Recognition of a bacterial cupin domain by a nanobody

A partly exposed beta strand poses a mixed chemical problem. Its backbone needs hydrogen-bond partners in fixed directions, its nonpolar side chains favor being covered, and nearby charges are costly to strip of water. The target here, a bacterial cupin type-2 domain-containing protein, offered such a site, with strands lying beside a helix and loops. Every structure and binding outcome described was computed rather than measured.

Target sequence: MIEFTCDDTFFERRKSTLESLFQKINLLDLVTDITEYKNFVVSEVNDHVLRIAVIDGEFHWHEHDTDELFMVLEGELIIDLENDKSFKLLPGEIFNVPAHTQHRTRSNGRTVNLCFEKKDNDINGIS

Starting nanobody: QVQLQESGGGLVQAGGSLRLTCALSERISNVVTLGWFRQPPGKEREFVASLNTILDQTHYTDSVKGRFTISRDNAENTLYLQMNSLKTEDTAVYYCAAARSLSSLNEARYDYWGQGTQVTVSS

Predicted structure:
Amino acid sequence: MIEFTCDDTFFERRKSTLESLFQKINLLDLVTDITEYKNFVVSEVNDHVLRIAVIDGEFHWHEHDTDELFMVLEGELIIDLENDKSFKLLPGEIFNVPAHTQHRTRSNGRTVNLCFEKKDNDINGIS
Amino acid sequence: QVQLQESGGGLVQAGGSLRLTCALSERISNVVTLGWFRQPPGKEREFVASLNTILDQTHYTDSVKGRFTISRDNAENTLYLQMNSLKTEDTAVYYCAAARSLSSLNEARYDYWGQGTQVTVSS
């Protein structure tokens, strides 16, 4: 416990804020019962967000003005790029899609992935 | 964009009850948190209650615990705030809100907001 402020109000507000930041989340448990497409923010880091998605199928082609980092937790994610390039990500693998790179994600079966990216990116992107 | 619409506000005596309703547009996608905020006269908007729709977990600000209940009806796509044992300090404009983030206490993480409904509790 940190207790060095001259103002008890400051200390109490800081302690409460820290407790709200101390949150353990098991990502796979979080989405265990999700059977349809879902994509939402699970945490923030500075001006970036960590999003989780449960997918089965294809997302549309798009690009963003900033980088988008993918990581797979379950299943397998296929990232299609221009010129017939594709990369398959297995659980524990990451792939950074740089800004202004046309791409799409797809999967053949239930896949859980994370995306780390700047706040306010539209998940639909710019086509 | 008008995606949420509150109703059910009004004038009520202290000790009374009131139920607020928030109609949610089906065009709101990827929402995982629903919430109620309130703005008392001359004060900043403050958190009241939230519902995590993935884990069905609720959170309440301390001043309303045991008196207010947040709930939803998936079939009607409606969020509720049941307010019991109302006090004069509960007087405020109440807002419903929805977020595509699990952060439930920080109003900055809420993506969609209603227009607000006035609740006035008289002594």

Residues were numbered sequentially along each chain, not by an antibody convention. In the starting model, the binder's CDR3 residues R100 and L102 made backbone hydrogen bonds with target V41, while its CDR1 and CDR2 loops rested on target N39, F40 and L30. Each variant was built on the best design so far, called the reference, and compared with it.

As a result of N30I, V31P, L55Y and S101D, predicted affinity decreased. In the reference, binder N30 had hydrogen-bonded to the backbone of target N39, V31 had grazed K38, L55 had lain against L30, and S101 against V41. Isoleucine cannot make that side-chain bond, and proline restricts a loop, but the variant could not be placed reliably and no single replacement could be blamed.

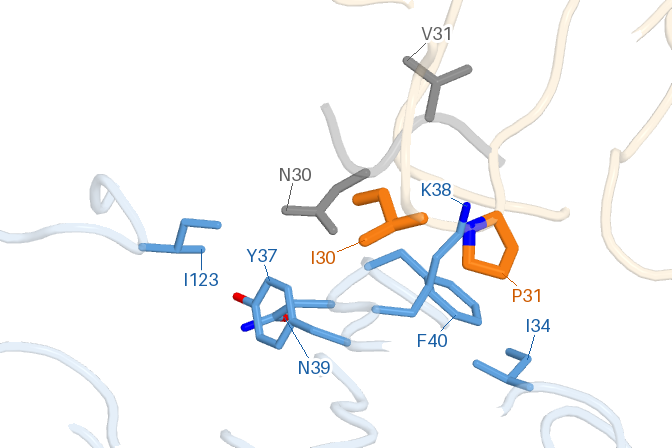
N30I and V31P laid onto the earlier pose near target Y37, K38, N39 and F40, with old side chains gray, new ones orange and target residues blue. Dashes in these pictures mark polar contacts in a single prediction; the discussion ignores those that don't recur across predictions.

The binder carrying N30T, L55Y and R109G was predicted to underperform the reference. Besides altering the residues facing target N39 and L30, it removed the CDR3 arginine that formed a salt bridge with target E44. Glycine could offer nothing in its place, a plausible cost, although the resulting pose was too uncertain to read.

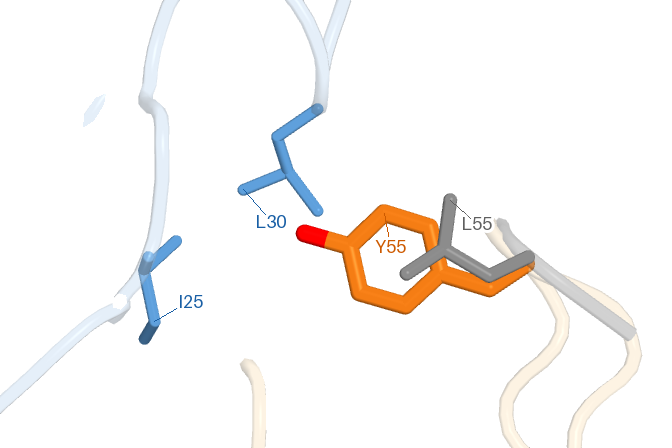
L55Y laid onto the earlier pose beside target I25 and L30.

After N30S alone, the modelled binder held the target more loosely than the reference did, again without a dependable pose. Serine is polar but shorter than asparagine, and may have fallen short of target N39. All the substitutes tried so far lacked the amide, which appeared useful in this starting arrangement of CDR1.

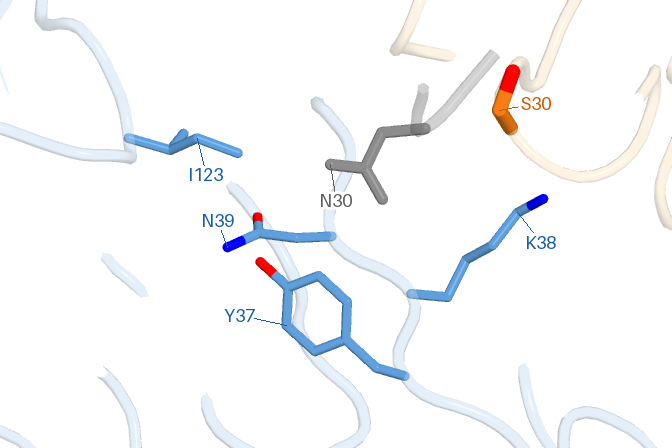
N30S laid onto the earlier pose near target Y37, K38 and N39.

Grafting N30R, I54E and L55I onto the reference loosened its predicted grip and left its placement unresolved. The long, positive arginine replaced the amide near target K38, and glutamate put a charge where binder I54 had covered nonpolar L30. Either could have been unfavorable, as could the altered shape at position 55.

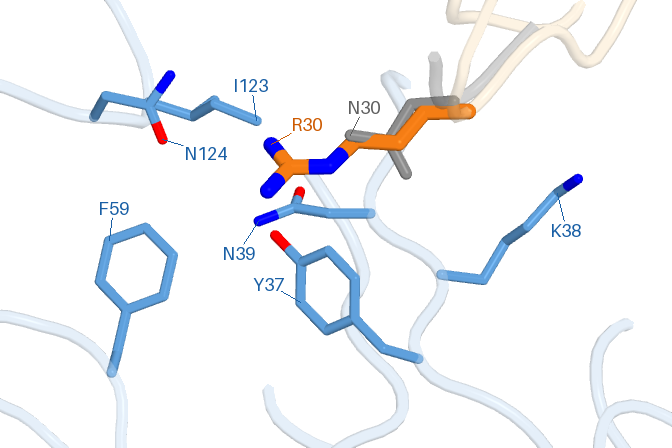
N30R laid onto the earlier pose near target Y37, K38 and N39.

Computed comparison placed the variant with S29G, A99S, S101Y and S103L above the reference. Binder S101 had packed only against target V41, whereas the tyrosine also reached E44 and V49, as a broad ring is suited to do. G29 now brushed target Y37, K38 and N39, L103 brushed Q23, and position 99 remained out of steady contact. Binder N30 lost its hold on N39, so that contact was dispensable here. The wider packing was a likely contributor, and all four replacements entered the new reference.

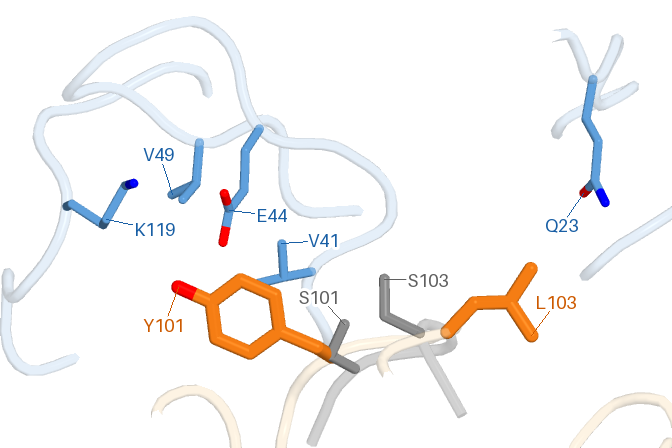
S101Y and S103L with target Q23, V41, E44 and V49.

Adding L55A, R100W, Y101R and L102M was expected to make binding far weaker. These replacements trimmed a CDR2 contact with target L30 and rewrote the CDR3 segment running along V41, including L102, which had fitted against L30, F40 and V42. No credible pose emerged. The backbone bonding groups remained, so the side chains probably mattered in seating them.

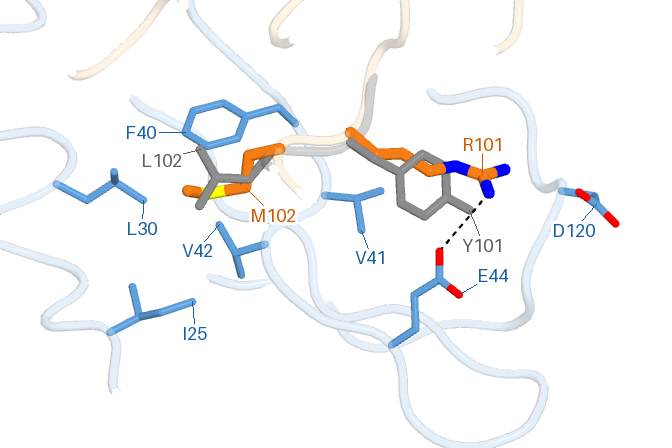
L102M and Y101R laid onto the earlier pose near target L30, F40, V41, V42 and E44.

With N106S, predicted affinity held about level. Neither asparagine nor serine at this CDR3 position made steady contact with the target, and the reference was kept.

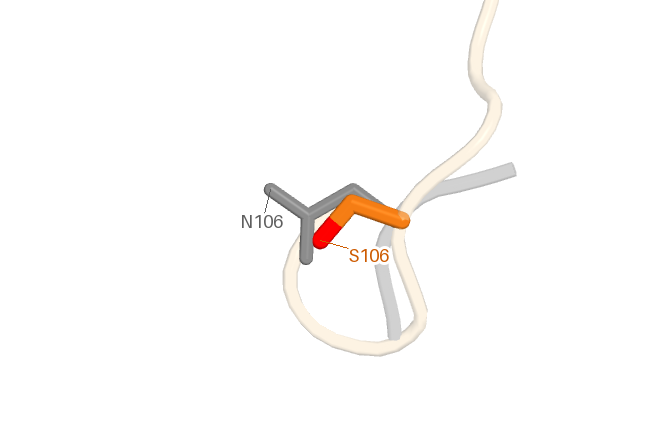
N106S, with no target residue close enough to be drawn.

The binder carrying Y101T, L103G and R109I fell far short of the reference in predicted binding and had no trustworthy pose. It gave up the ring over target V41 and V49, the light touch on Q23 and the salt bridge to E44. Weakening both residues that met E44 may have compounded the loss.

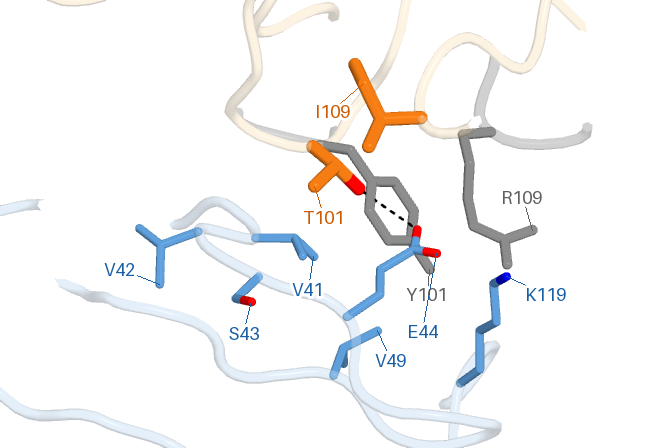
Y101T and R109I laid onto the earlier pose near target V41, E44 and V49.

After Y101V, the binder was predicted to hold on more loosely, and its position became uncertain. Valine is nonpolar but short, and presumably could not span target V41, E44 and V49 as tyrosine had. This single replacement suggested that hydrophobicity without reach was insufficient.

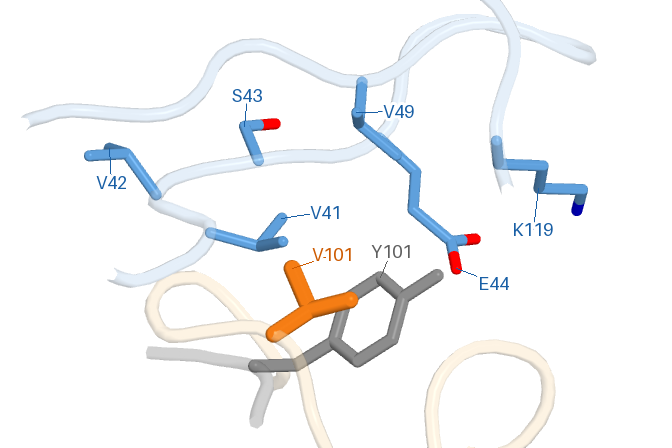
Y101V laid onto the earlier pose near target V41, E44 and V49.

Grafting T33V, R100E and N106S onto the reference improved its computed grip. Binder E100 kept the backbone bond to target V41 and added a salt bridge with R51, which arginine, being of like charge, could not form. Positions 33 and 106 made no steady contact, while binder N30 settled back against N39. Charge pairing was the most evident explanation, although it was not tested alone. All three replacements were carried forward.

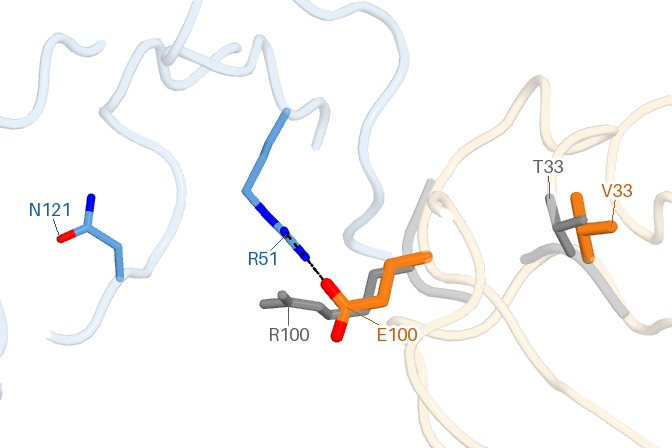
R100E and T33V with target R51 and N121.

Y101V, introduced into this newer reference, ranked far below it in predicted binding. Valine touched target V41, S43 and E44 but no longer V49, and the pose shifted. Binder L103 gained packing on V42 and S43 and a backbone bond to V42, yet E100 lost its bonds to V41 and R51, and N30 left N39. The tyrosine thus seemed to help keep the loop aligned on the strand.

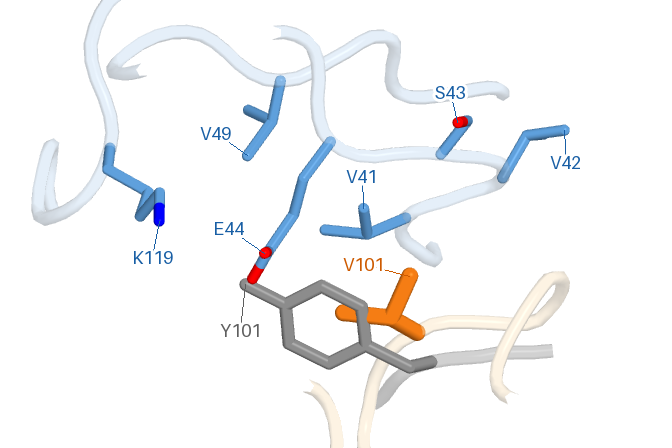
Y101V with target V41, V42, S43, E44 and V49.

Adding I28T, G29S, E100L and R109Y was expected to weaken binding. In CDR1, T28 still grazed target K38, and S29 gained packing on Y37 and a backbone hydrogen bond to K38. In CDR3, leucine kept the backbone bond to V41 but lost the salt bridge to R51, while tyrosine reduced the salt bridge with E44 to a hydrogen bond. The lost ion pairs probably outweighed the gains, and the reference stood.

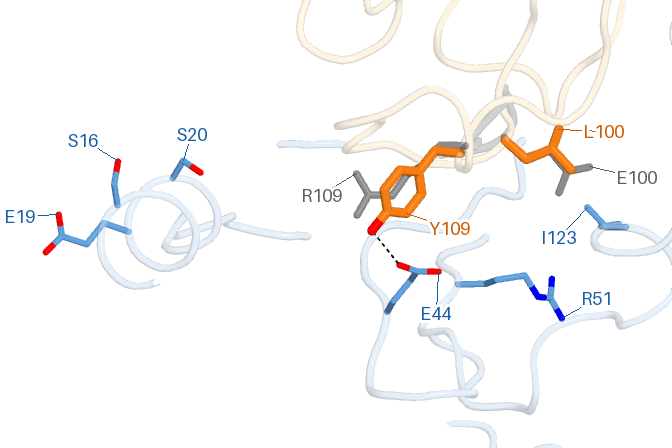
R109Y and E100L with target E19, S20, E44 and R51.

As a result of I28T alone, predicted affinity increased, which suggested that this replacement had not caused the preceding decline. Threonine gave up isoleucine's faint contact with target K38, and binder N30 ceased to pack on N39. The contacts did not explain the gain. This variant became the reference.

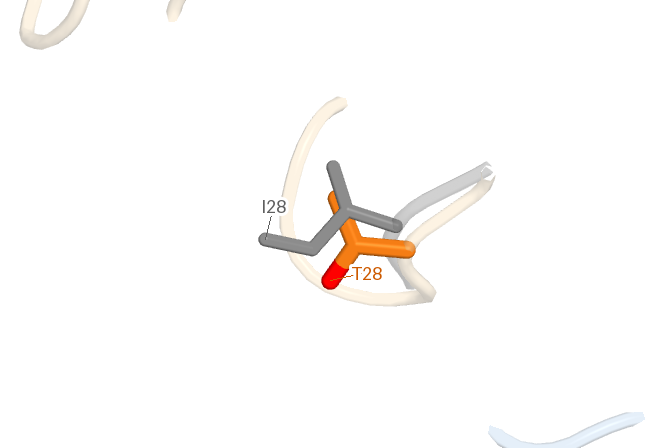
I28T, with no target residue close enough to be drawn.

The binder carrying V31I, S104A and R109K was predicted to outperform the reference, in a shifted pose. I31 grazed target K38 as valine had, and position 104 stayed clear of the target. K109 preserved the packing and salt bridge with E44 without arginine's close approach to positive K119. Reduced repulsion may have helped, but the three replacements were tested only together, and all were retained.

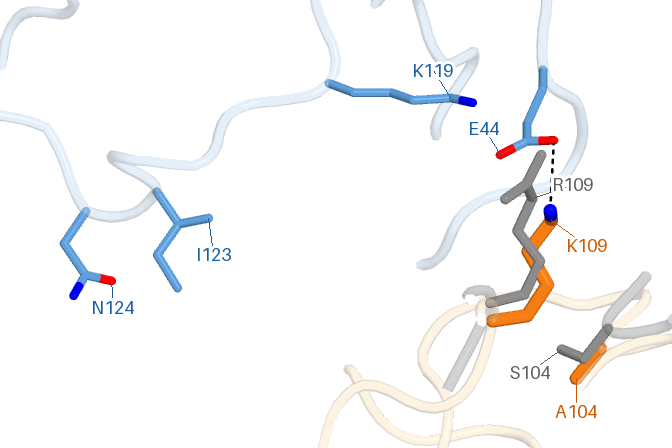
R109K and S104A with target E44 and K119.

After I54M, the modelled binder held the target more loosely. Methionine kept isoleucine's contacts with target L30 and F40 and reached I34, while binder L102 gained I25. However, the pose moved and binder N30 lost a hydrogen bond to Y37. The longer, more flexible side chain may have gained packing at the expense of the fit elsewhere.

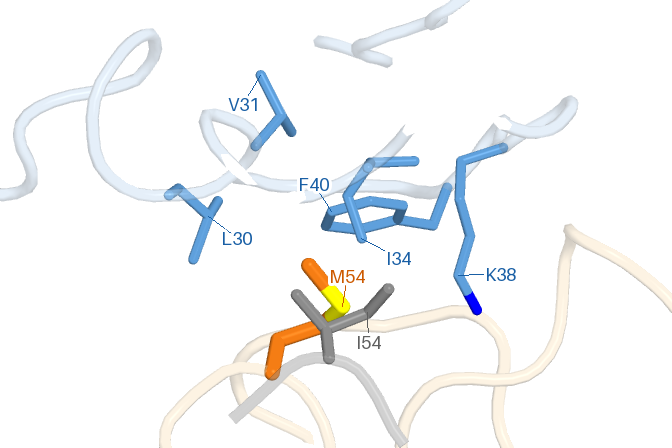
I54M with target L30, I34 and F40.

The best design overall was therefore the reference established by V31I, S104A and R109K. Its modelled interface was confident, and its predicted binding was far better than that of the starting nanobody.

Final nanobody: QVQLQESGGGLVQAGGSLRLTCALSERTGNIVVLGWFRQPPGKEREFVASLNTILDQTHYTDSVKGRFTISRDNAENTLYLQMNSLKTEDTAVYYCAASEYLLALSEAKYDYWGQGTQVTVSS

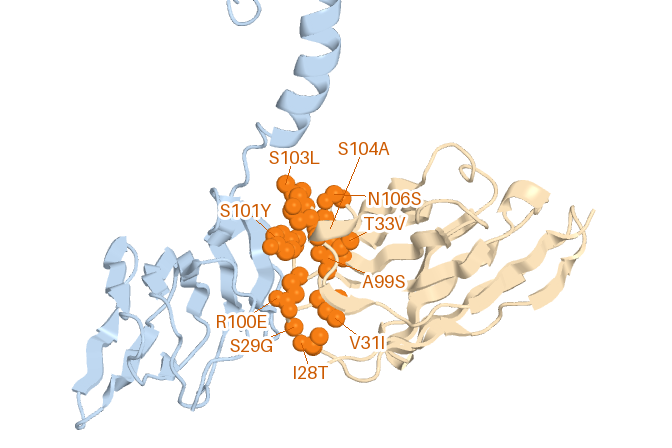
The final complex, with the target pale blue, the binder pale orange and side chains that differ from the start as orange spheres.

The predictions favored a CDR3 bonded through the backbone of positions 100 and 102 to target V41, with a large aromatic residue at 101 covering V41 and V49 and hydrogen-bonding to E44. They favored an acid at 100 opposite target R51 and a base at 109 opposite E44, with lysine keeping clear of K119. Branched nonpolar residues, binder V32, I54 and L102, suited the patch formed by target L30, F40 and V42. In CDR1, G29 paired with the backbone of target N39, N30 bonded to Y37, and threonine was preferred to isoleucine at 28. The changes to avoid, on these predictions, were shrinking Y101, lengthening I54 to methionine, replacing N30 and, on the evidence of combined replacements, giving up the salt bridges.